Antibody Fv design against a probable 3-hydroxyisobutyrate dehydrogenase

The target was a probable 3-hydroxyisobutyrate dehydrogenase from Actinomycetes: MTGTGKSASDVVIVGAARTPFGKLLGAMGASITHCGPAGTGQAVKACNNMILAVHQIVLSEALVLGERLGLDPQAFFDVVSNATGNSWALSVNAPIPGLVKGSPANRDFEPGFAATLMLEDLGLAMEAAEQTDTDTVLGRIAANQYAKFVEGGNGGKGFSAIIDQVRHS

The starting Fv, with heavy (HC) and light (LC) chains each numbered sequentially, was: VH: EVQLVESGGGLVQPGGSLRLSCAASGFTVSDYRMHWVRQAPGKGLEWVASIYPRAGSTYYADSVKGRFTISADTSKNTAYLQMNSLRAEDTAVYYCARDLSEYLRGWLAYWGQGTLVTVSS VL: DIQMTQSPSSLSASVGDRVTITCRASQSIVDFLAWYQQKPGKAPKLLIYSADSLQSGVPSRFSGSRSGTDFTLTISSLQPEDFATYYCQQSFYLPLTFGQGTKVEIK

Predicted complex (target, then binder):
């Protein structure tokens, strides 16, 4: 049995962050002093969770708008989850009790994935954006909203609880 | 508990140089964005420069770009502003400031007492 | 650059008065707006961040609000220690920019 490529090549530690990729990974914490594929996973996670944060916030805004227009949340779910406005945030993690079995909203937002952890990933994404001169306007807005939410004492709630801030702002 | 103390201000002739220091305590300088903001006598506030040491990022107002250099020394927990080619319009009280938190950026929650720079023949 | 236009430039009011100061951004800054208080010979002090969030240790008589690109600082019942100059500041894009200031004088 031969491995695909040298197994040690993906874990070679160069110590100092001397390449553009290594510098980015160094900014994302001590565990990313690696130059190579290991640090790529943390970068992908930061990008994914920036997308997820924006999805969760905009979904919360749309749900609150729908409520104020008199839309039944179940009718909203039935239509939008089968339309182009669908996302993991809606179909799996909807922030309204009763829409999705097993979602945190059904248990007063007891976390799987806590708001403070979302904020940490947004912080890493914002550092990476600054270092690469990438203007992530929506990511920056999302990071600020989660920072306010956590500062307000909600860091221990599931990140979909952000809908409470949207509803009361 | 969080404290910022500026030093290094003084009287200097046009074309001269000064280095301002901002000694920090109660936090680690590399974890936060640090800023220099100045206020000319009787005037409003003007942002001068920012640094985020962990990311290695520096930013400058157009009025000082090419003449001023912001830096930090994590071993001394101190930020610096090297000011070269000074002009009369650089006369101001210079404040160093830190962001509210690691995540709440651009809101200057902590300020030093300021140090006066006078550029005059 | 984002210009911050602050008004009024000065005002006089009595203890107990409700005071409002406005700040307009030349383009959208969402809620990336701070308010500072500065007393003569002192450094600025952060009062409000993110348009409406009260900084720790700041009295609850201070509040901030936003309507589009218009921002308002309100002091619900002016106190003698509130005699100061107030600045708004945006942090949405560099350069960070400040309003020209509003001097609040107590009669």
């Amino acid at each position: 049995m031969t491995g695909t490529g040298k197994s040690a090549s993906d874990v070679v530690i160069v110590g100092a962050a001397r390449t553009p990729f290594g510098k980015l990974l160094g900014a994302m914490g001590a565990s990313i002093t690696h130059c190579g594929p290991a640090g790529t996973g943390q970068a992908v996670k930061a990008c994914n969770n920036m997308i997820l944060a924006v999805h969760q916030i905009v979904l919360s805004e749309a749900l609150v708008l729908g409520e104020r227009l008199g839309l039944d949340p179940q009718a909203f779910f039935d239509v939008v989850s089968n339309a182009t406005g669908n996302s993991w945030a809606l179909s799996v993690n909807a922030p309204i009790p009763g829409l999705v079995k097993g979602s945190p909203a059904n248990r007063d937002f007891e976390p799987g994935f806590a708001a403070t952890l979302m904020l940490e990933d947004l912080g890493l994404a914002m550092e990476a954006a600054e270092q690469t001169d990438t203007d992530t306007v929506l990511g920056r807005i999302a990071a600020n909203q989660y920072a306010k939410f956590v500062e307000g004492g909600n860091g221990g709630k599931g990140f979909s609880a952000i809908i409470d801030q949207v509803r009361h702002s | 508990e969080v404290q910022l103390v500026e030093s290094g201000g003084g009287l200097v002739q046009p074309g001269g140089s000064l280095r301002l220091s901002c000694a920090a305590s109660g936090f680690t300088v590399s974890d936060y964005r640090m800023h220099w903001v100045r206020q000319a006598p009787g005037k409003g506030l003007e942002w001068v420069a920012s640094i985020y040491p962990r990311a290695g990022s520096t930013y400058y107002a157009d009025s000082v770009k090419g003449r001023f250099t912001i830096s930090a020394d994590t071993s001394k927990n101190t930020a610096y502003l090297q000011m070269n080619s000074l002009r009369a319009e650089d006369t101001a009280v210079y404040y160093c400031a830190r962001d509210l938190s690691e995540y709440l950026r651009g809101w200057l929650a902590y300020w030093g007492q300021g140090t006066l720079v006078t550029v005059s023949s | 650059d984002i210009q911050m236009t602050q008004s009024p430039s000065s005002l006089s009011a009595s203890v107990g008065d409700r005071v409002t100061i406005t700040c307009r951004a030349s383009q959208s800054i969402v809620d990336f707006l701070a308010w500072y208080q500065q007393k003569p010979g002192k450094a600025p002090k952060l009062l409000i961040y993110s348009a409406d969030s009260l900084q720790s240790g700041v009295p609850s008589r201070f509040s901030g609000s936003r309507s589009g690109t218009d921002f308002t600082l309100t002091i619900s019942s002016l106190q003698p220690e509130d005699f100061a100059t107030y600045y708004c500041q945006q942090s949405f894009y560099l350069p960070l920019t400040f309003g020209q200031g509003t001097k609040v004088e107590i009669k």

Every structure and effect reported here was predicted by computation rather than measured.

Trial 1 swapped HC Tyr52 to Ser in CDR-H2, LC Asp31 to His in CDR-L1 and LC Tyr49 to Arg in the framework. In the prediction, the variant seemed to bind far less strongly than its parent, the starting Fv. HC Tyr52 had hydrogen bonded to and rested against target Glu127, LC Asp31 had made a hydrogen bond to target Asn144 and a salt bridge to Lys148, and LC Tyr49 had only grazed target Glu151. The variant could not be placed reliably, and no single swap could be blamed. The parent was kept.

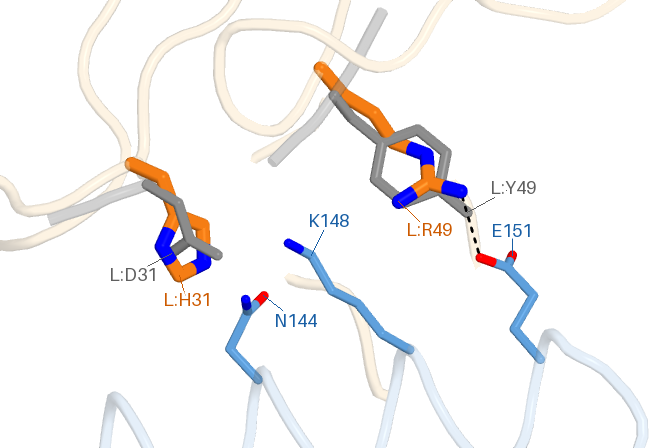
LC Asp31 to His and LC Tyr49 to Arg, with old side chains in gray, new ones in orange, and target Asn144, Lys148 and Glu151 in blue. The close-ups each come from a single predicted structure, whose polar contacts are dashed; some don't hold up in repeat predictions, and the text doesn't count them.

Trial 2 swapped HC Leu100 to Lys, HC Tyr103 to Phe and HC Trp107 to Phe, all in CDR-H3. Predicted binding went up. HC Leu100 had lacked a steady partner, whereas the lysine lay against target Glu151 and formed a salt bridge with it. HC Phe103 kept the tyrosine's packing with target Leu119 and Gly123, though not Glu120, and HC position 107 still only brushed target Asn144. The pose shifted: HC Ser57 gained a hydrogen bond to target Glu130, HC Leu104 reached target Glu151, and LC Ser50 lost its hydrogen bond to target Asn144. The new charge pair was a plausible contributor, but it was not tested alone. All three swaps were carried forward.

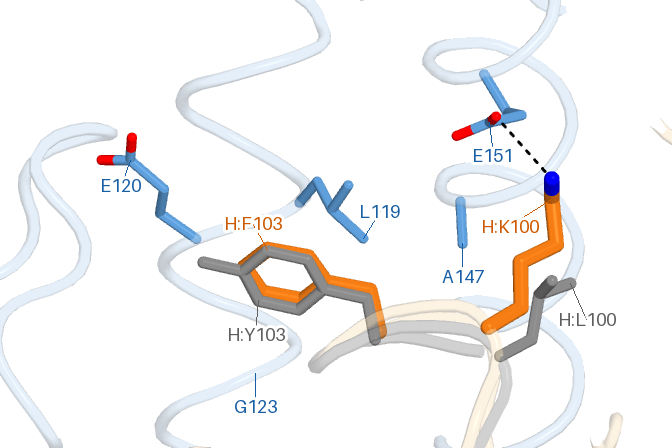
HC Tyr103 to Phe and HC Leu100 to Lys, with target Leu119, Glu120, Gly123, Ala147 and Glu151.

Trial 3 swapped LC Phe32 to His in CDR-L1. Our calculations indicated that this disfavored complex formation. The phenyl ring had covered target Ile141 and Asn144, while histidine met only Asn144. As the pose moved, LC Phe92 picked up target Ile141 and HC Tyr52 came away from target Glu127. A smaller, more polar ring probably suited the hydrophobic isoleucine less well, and the swap was dropped.

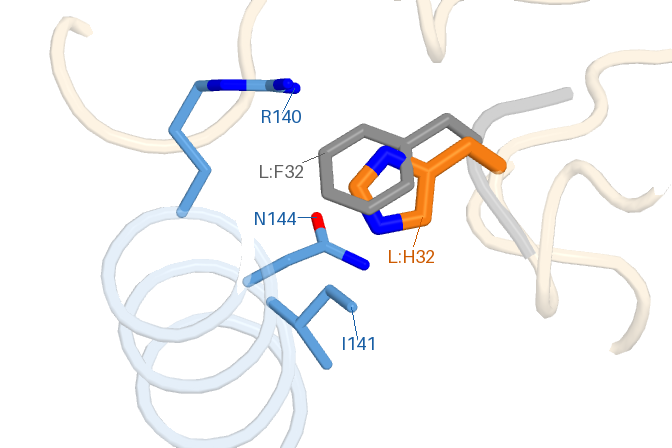
LC Phe32 to His, with target Arg140, Ile141 and Asn144.

Trial 4 swapped HC Tyr52 to Arg and HC Ala55 to Val in CDR-H2, and HC Glu102 to Gly in CDR-H3. The modelled variant appeared to bind less strongly than the parent. HC Arg52 traded the tyrosine's hold on target Glu127 for packing and a salt bridge with Glu130, from which HC Ser57 lost contact. HC Val55 settled against target Gln131, and HC position 102 had no steady partner before or after. The arginine may have displaced a useful neighbor at an already busy glutamate, although the swaps could not be separated here. The parent stayed.

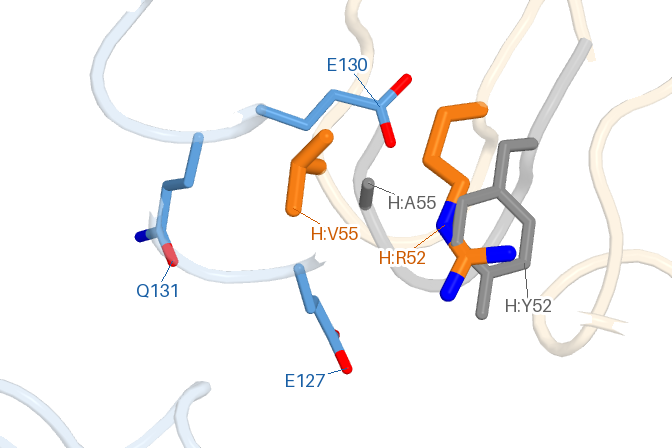
HC Tyr52 to Arg and HC Ala55 to Val, with target Glu127, Glu130 and Gln131.

Trial 5 swapped HC Arg54 to Val in CDR-H2. Computed binding went down. The salt bridge to target Glu127 disappeared and the pose changed, bringing the valine against target Gly22, and HC Glu102 and Phe103 against target Phe21. That packing apparently did not make up for losing a positive charge opposite an acidic stretch of helix, so the arginine was retained.

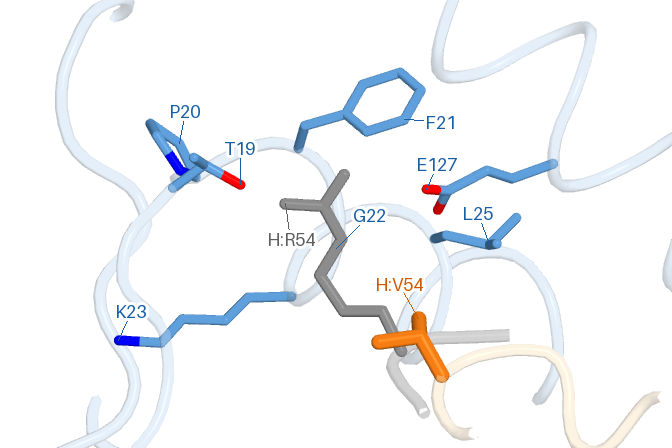
HC Arg54 to Val, with target residues including Phe21, Gly22 and Glu127.

Trial 6 swapped HC Tyr32 to His in CDR-H1. The calculations showed this to be about neutral toward complex formation. Neither side chain touched the target consistently, which may explain the tolerance. Elsewhere, HC Ala55 gained packing with target Glu130, while HC Tyr52 left target Glu127 and HC Leu104 left target Glu151, so individual modelled contacts could come and go with little net effect. The swap was not adopted.

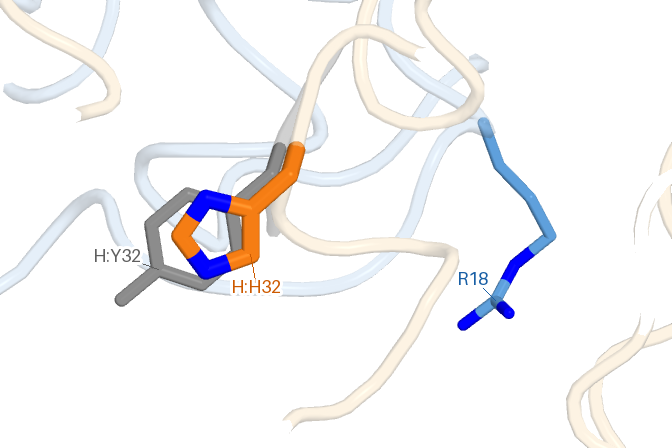
HC Tyr32 to His, with target Arg18.

Trial 7 swapped HC Ala55 to Val on its own. As predicted in complex, this variant seemed to bind more strongly than the parent. Alanine had scarcely reached target Glu130 and Gln131, whereas valine packed against Gln131, although HC Tyr52 lost its packing with target Glu127. The branched side chain probably filled a small gap beside the helix. This also suggested that the setback in trial 4 had come from the accompanying swaps. HC Val55 joined the parent.

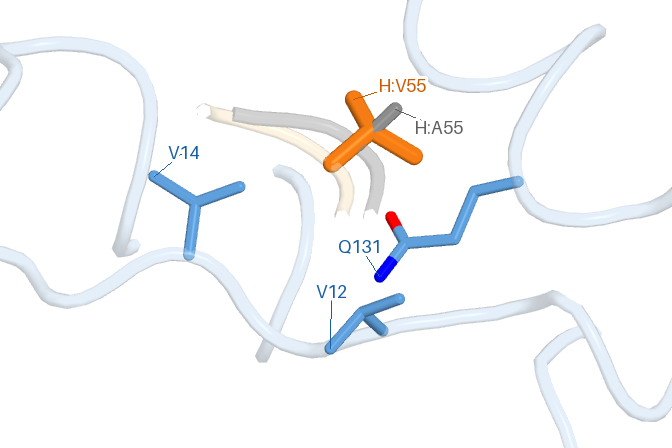
HC Ala55 to Val, with target Val12, Val14 and Gln131.

Trial 8 swapped HC Val55 to Trp and HC Tyr59 to Met in CDR-H2, and LC Phe92 to Glu in CDR-L3. Predicted binding fell steeply. In the parent, HC Val55 touched target Gln131, HC Tyr59 hydrogen bonded to target Glu130, and the backbone of LC Phe92 hydrogen bonded to target Arg140. No trustworthy pose emerged for the variant. The tryptophan's bulk, the missing tyrosine hydroxyl and the exchange of a ring for a charge were all possible causes, and none of the swaps was kept.

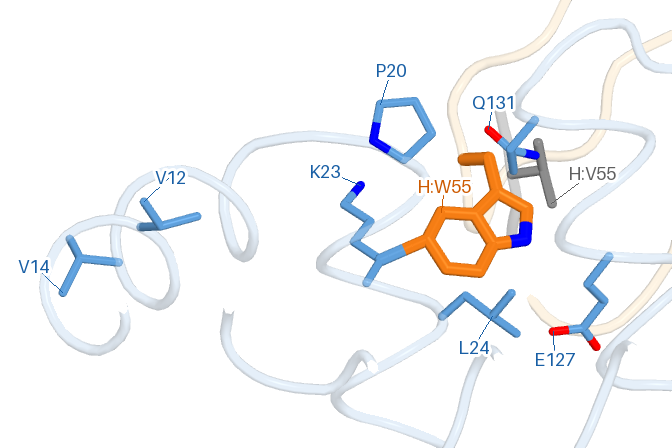
HC Val55 to Trp, with target residues including Lys23, Leu24, Glu127 and Gln131.

Trial 9 swapped LC Val30 to Pro in CDR-L1. Our calculations indicated that this favored complex formation. Both residues sat against target Ile141, so the local contact did not explain the gain. New packing appeared elsewhere, between HC Tyr52 and target Glu127, HC Val55 and target Glu130, and LC Phe92 and target Arg140. Proline restricts the backbone and may have held the loop in a shape that seated the whole Fv better. It was carried forward.

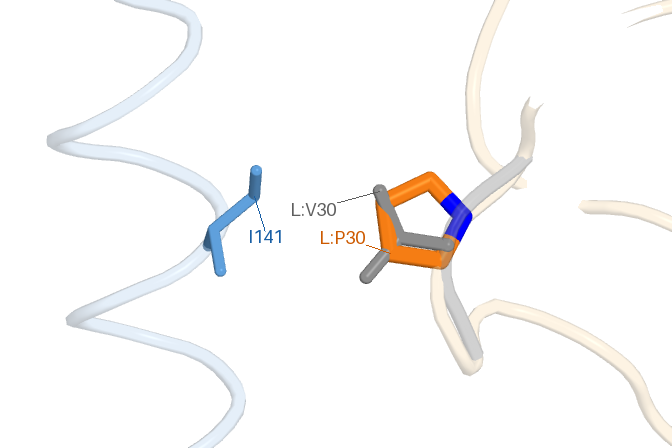
LC Val30 to Pro, with target Ile141.

Trial 10 swapped HC Ser57 to Thr in CDR-H2. The variant seemed, in the model, to bind about as strongly as the parent. Threonine reproduced the serine's hydrogen bond and packing with target Glu130. Both offer a hydroxyl on a short side chain, and the extra methyl apparently added little. Serine stayed.

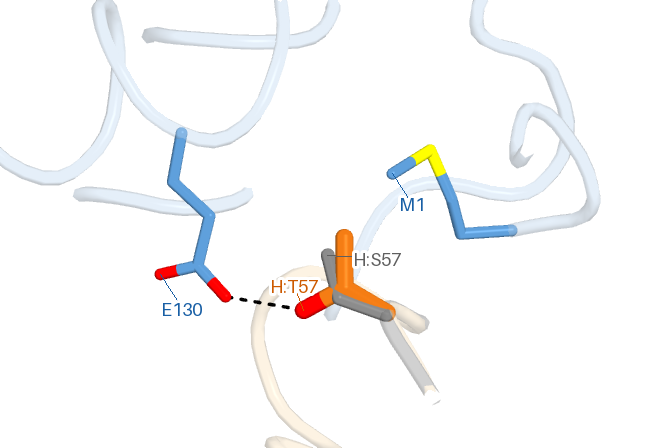
HC Ser57 to Thr, with target Met1 and Glu130.

Trial 11 swapped HC Arg33 to Tyr in CDR-H1, LC Phe32 to Asn in CDR-L1 and LC Tyr49 to Lys in the framework. Expected binding dropped sharply. The swaps removed an arginine that formed a salt bridge with target Glu130, a phenyl ring over target Ile141 and Asn144, and a tyrosine that by then leaned on target Glu151. The variant's placement was too uncertain to read new contacts or divide the loss among the swaps. The parent was unchanged.

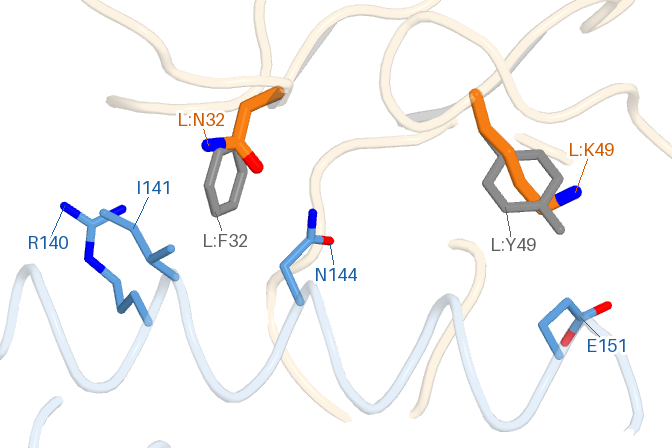
LC Phe32 to Asn and LC Tyr49 to Lys, with target Arg140, Ile141, Asn144 and Glu151.

Trial 12 swapped LC Ser53 to Asp in CDR-L2. By our calculations, this strongly disfavored complex formation. Serine had just skimmed target Lys148, and aspartate pressed against it without forming a salt bridge. HC Ser57 lost its hydrogen bond to target Glu130, HC Lys100 lost its packing with target Glu151, and HC Arg105 came near the like-charged target Arg140. Another carboxylate beside LC Asp31 and Asp52 may have crowded too much negative charge around the target lysine, though the contacts did not fully explain so large a loss. The swap was discarded.

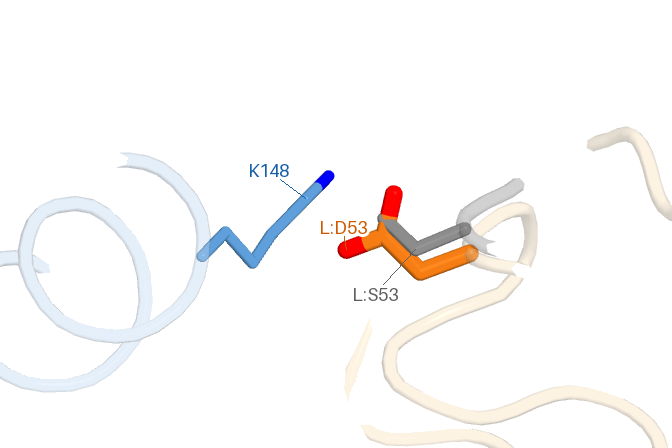
LC Ser53 to Asp, with target Lys148.

Trial 13 swapped HC Glu102 to Arg in CDR-H3. The variant was predicted to bind more strongly than the parent. Glutamate had made no lasting contact, while arginine formed salt bridges with target Glu120 and Glu127. A long, positive side chain probably complemented this acidic helix face well enough to outweigh HC Arg105 again approaching target Arg140. The variant became the parent.

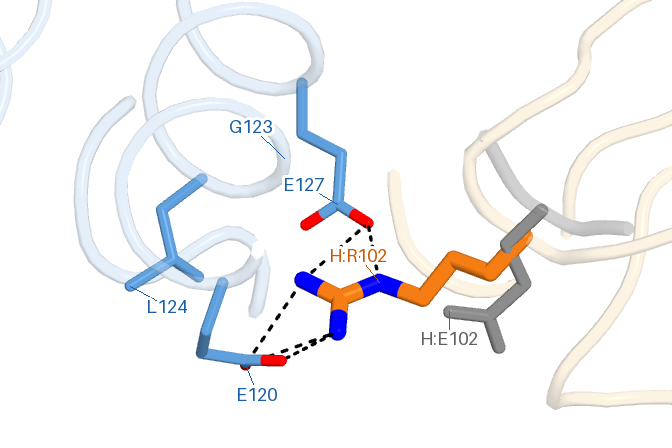
HC Glu102 to Arg, with target Glu120, Gly123, Leu124 and Glu127.

Trial 14 swapped LC Phe92 to Trp in CDR-L3. Modelled binding stayed roughly level. Tryptophan preserved the backbone hydrogen bond and packing with target Arg140 and spread onto Val137 and Ile141. LC Ser50 regained its hydrogen bond to target Asn144, and HC Ser57 lost packing with target Glu130. There seemed to be room for a larger ring, but its wider contact brought no clear benefit, and phenylalanine was kept.

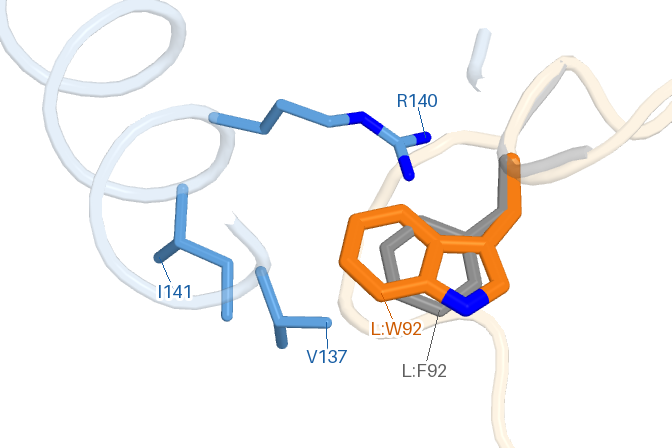
LC Phe92 to Trp, with target Val137, Arg140 and Ile141.

Trial 15 swapped HC Tyr52 to His in CDR-H2. The calculations indicated less favorable complex formation. Tyrosine had both hydrogen bonded to and lain against target Glu127, whereas histidine made only glancing contact with Glu127 and Glu130. LC Asp31 also lost a hydrogen bond to target Gln145. The shorter side chain probably filled this space less well, so tyrosine remained.

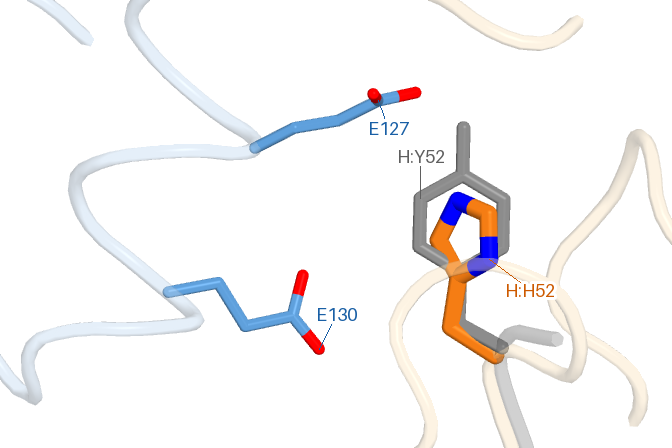
HC Tyr52 to His, with target Glu127 and Glu130.

Trial 16 swapped HC Arg102 to Ser in CDR-H3. This variant appeared in the prediction to bind less strongly than the parent. The salt bridges to target Glu120 and Glu127 vanished, and serine found no stable partner. LC Phe92 gained packing with target Ile141 and HC Arg105 moved away from target Arg140, without making up the difference. The gain in trial 13 therefore probably reflected the arginine's own pairing, beyond simply removing a glutamate. Arginine was retained.

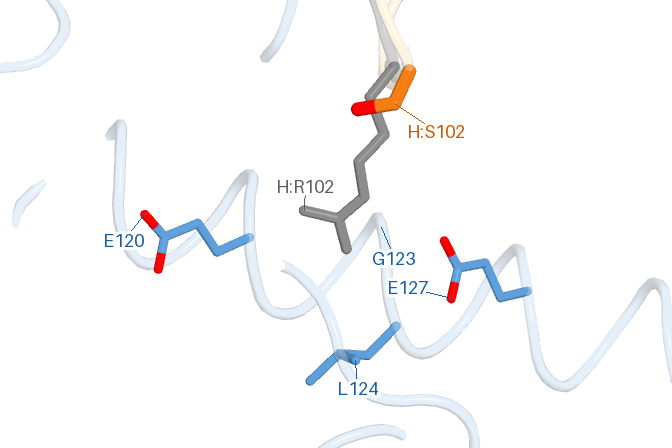
HC Arg102 to Ser, with target Glu120, Gly123, Leu124 and Glu127.

Trial 17 swapped HC Ser57 to Trp in CDR-H2. Predicted binding went down a long way. The serine's hydrogen bond and packing with target Glu130 gave way to an indole lying against Glu127 and Gln131. HC Val55 lost its packing with target Glu127 and Glu130, and HC Arg102 lost its salt bridge to target Glu120. Since threonine had been tolerated, the site probably needed a small hydroxyl-bearing residue that left its neighbors undisturbed. The swap was rejected.

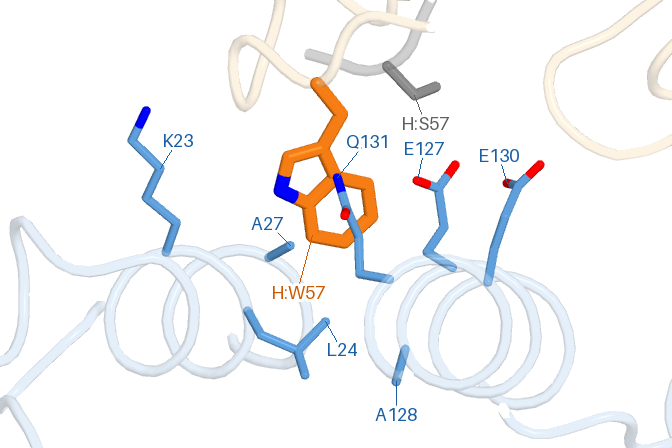
HC Ser57 to Trp, with target residues including Glu127, Glu130 and Gln131.

The best design came from trial 13 and was predicted to bind far more strongly than the starting Fv, with a confidently modelled interface. It carried HC Ala55 to Val, Leu100 to Lys, Glu102 to Arg, Tyr103 to Phe and Trp107 to Phe, along with LC Val30 to Pro.

Its sequence was: VH: EVQLVESGGGLVQPGGSLRLSCAASGFTVSDYRMHWVRQAPGKGLEWVASIYPRVGSTYYADSVKGRFTISADTSKNTAYLQMNSLRAEDTAVYYCARDKSRFLRGFLAYWGQGTLVTVSS VL: DIQMTQSPSSLSASVGDRVTITCRASQSIPDFLAWYQQKPGKAPKLLIYSADSLQSGVPSRFSGSRSGTDFTLTISSLQPEDFATYYCQQSFYLPLTFGQGTKVEIK

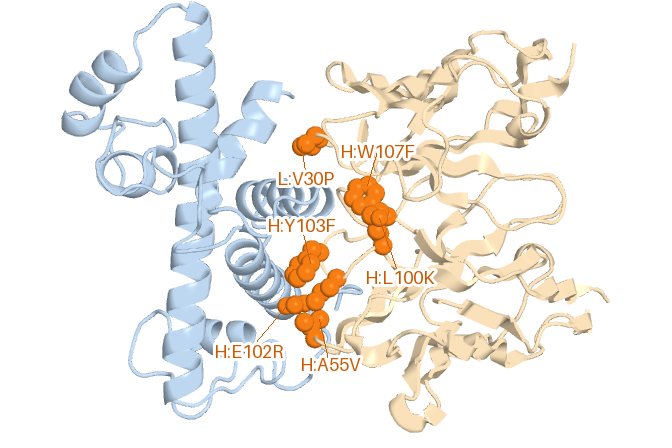
The final complex, with the target in pale blue, the binder in pale orange and side chains that differ from the start as orange spheres.

Overall, the predictions favored positive and hydrogen-bonding side chains opposite the target's helical glutamates. HC Arg102 paired with target Glu120 and Glu127, HC Arg54 and Tyr52 with target Glu127, and HC Arg33, Ser57 and Tyr59 with target Glu130. HC Lys100 met target Glu151, although its benefit was seen only in combination. Packing came from a compact HC Val55, an aromatic HC Phe103 over target Leu119 and Gly123, and HC Leu104 by target Ala147. On the LC side, the predictions favored Pro30 and Phe32 against target Ile141 and accepted Phe or Trp at position 92 beside target Arg140. LC Asp31 and Asp52 paired with target Lys148, and LC Tyr93 hydrogen bonded to target Asp135 and Arg140.

The predictions argued against removing the arginine at HC 54 or 102, putting histidine at HC 52 or LC 32, placing a bulky ring at HC 57, or adding an acid at LC 53. They also disfavored the variants that changed the chemistry of several established contacts at once.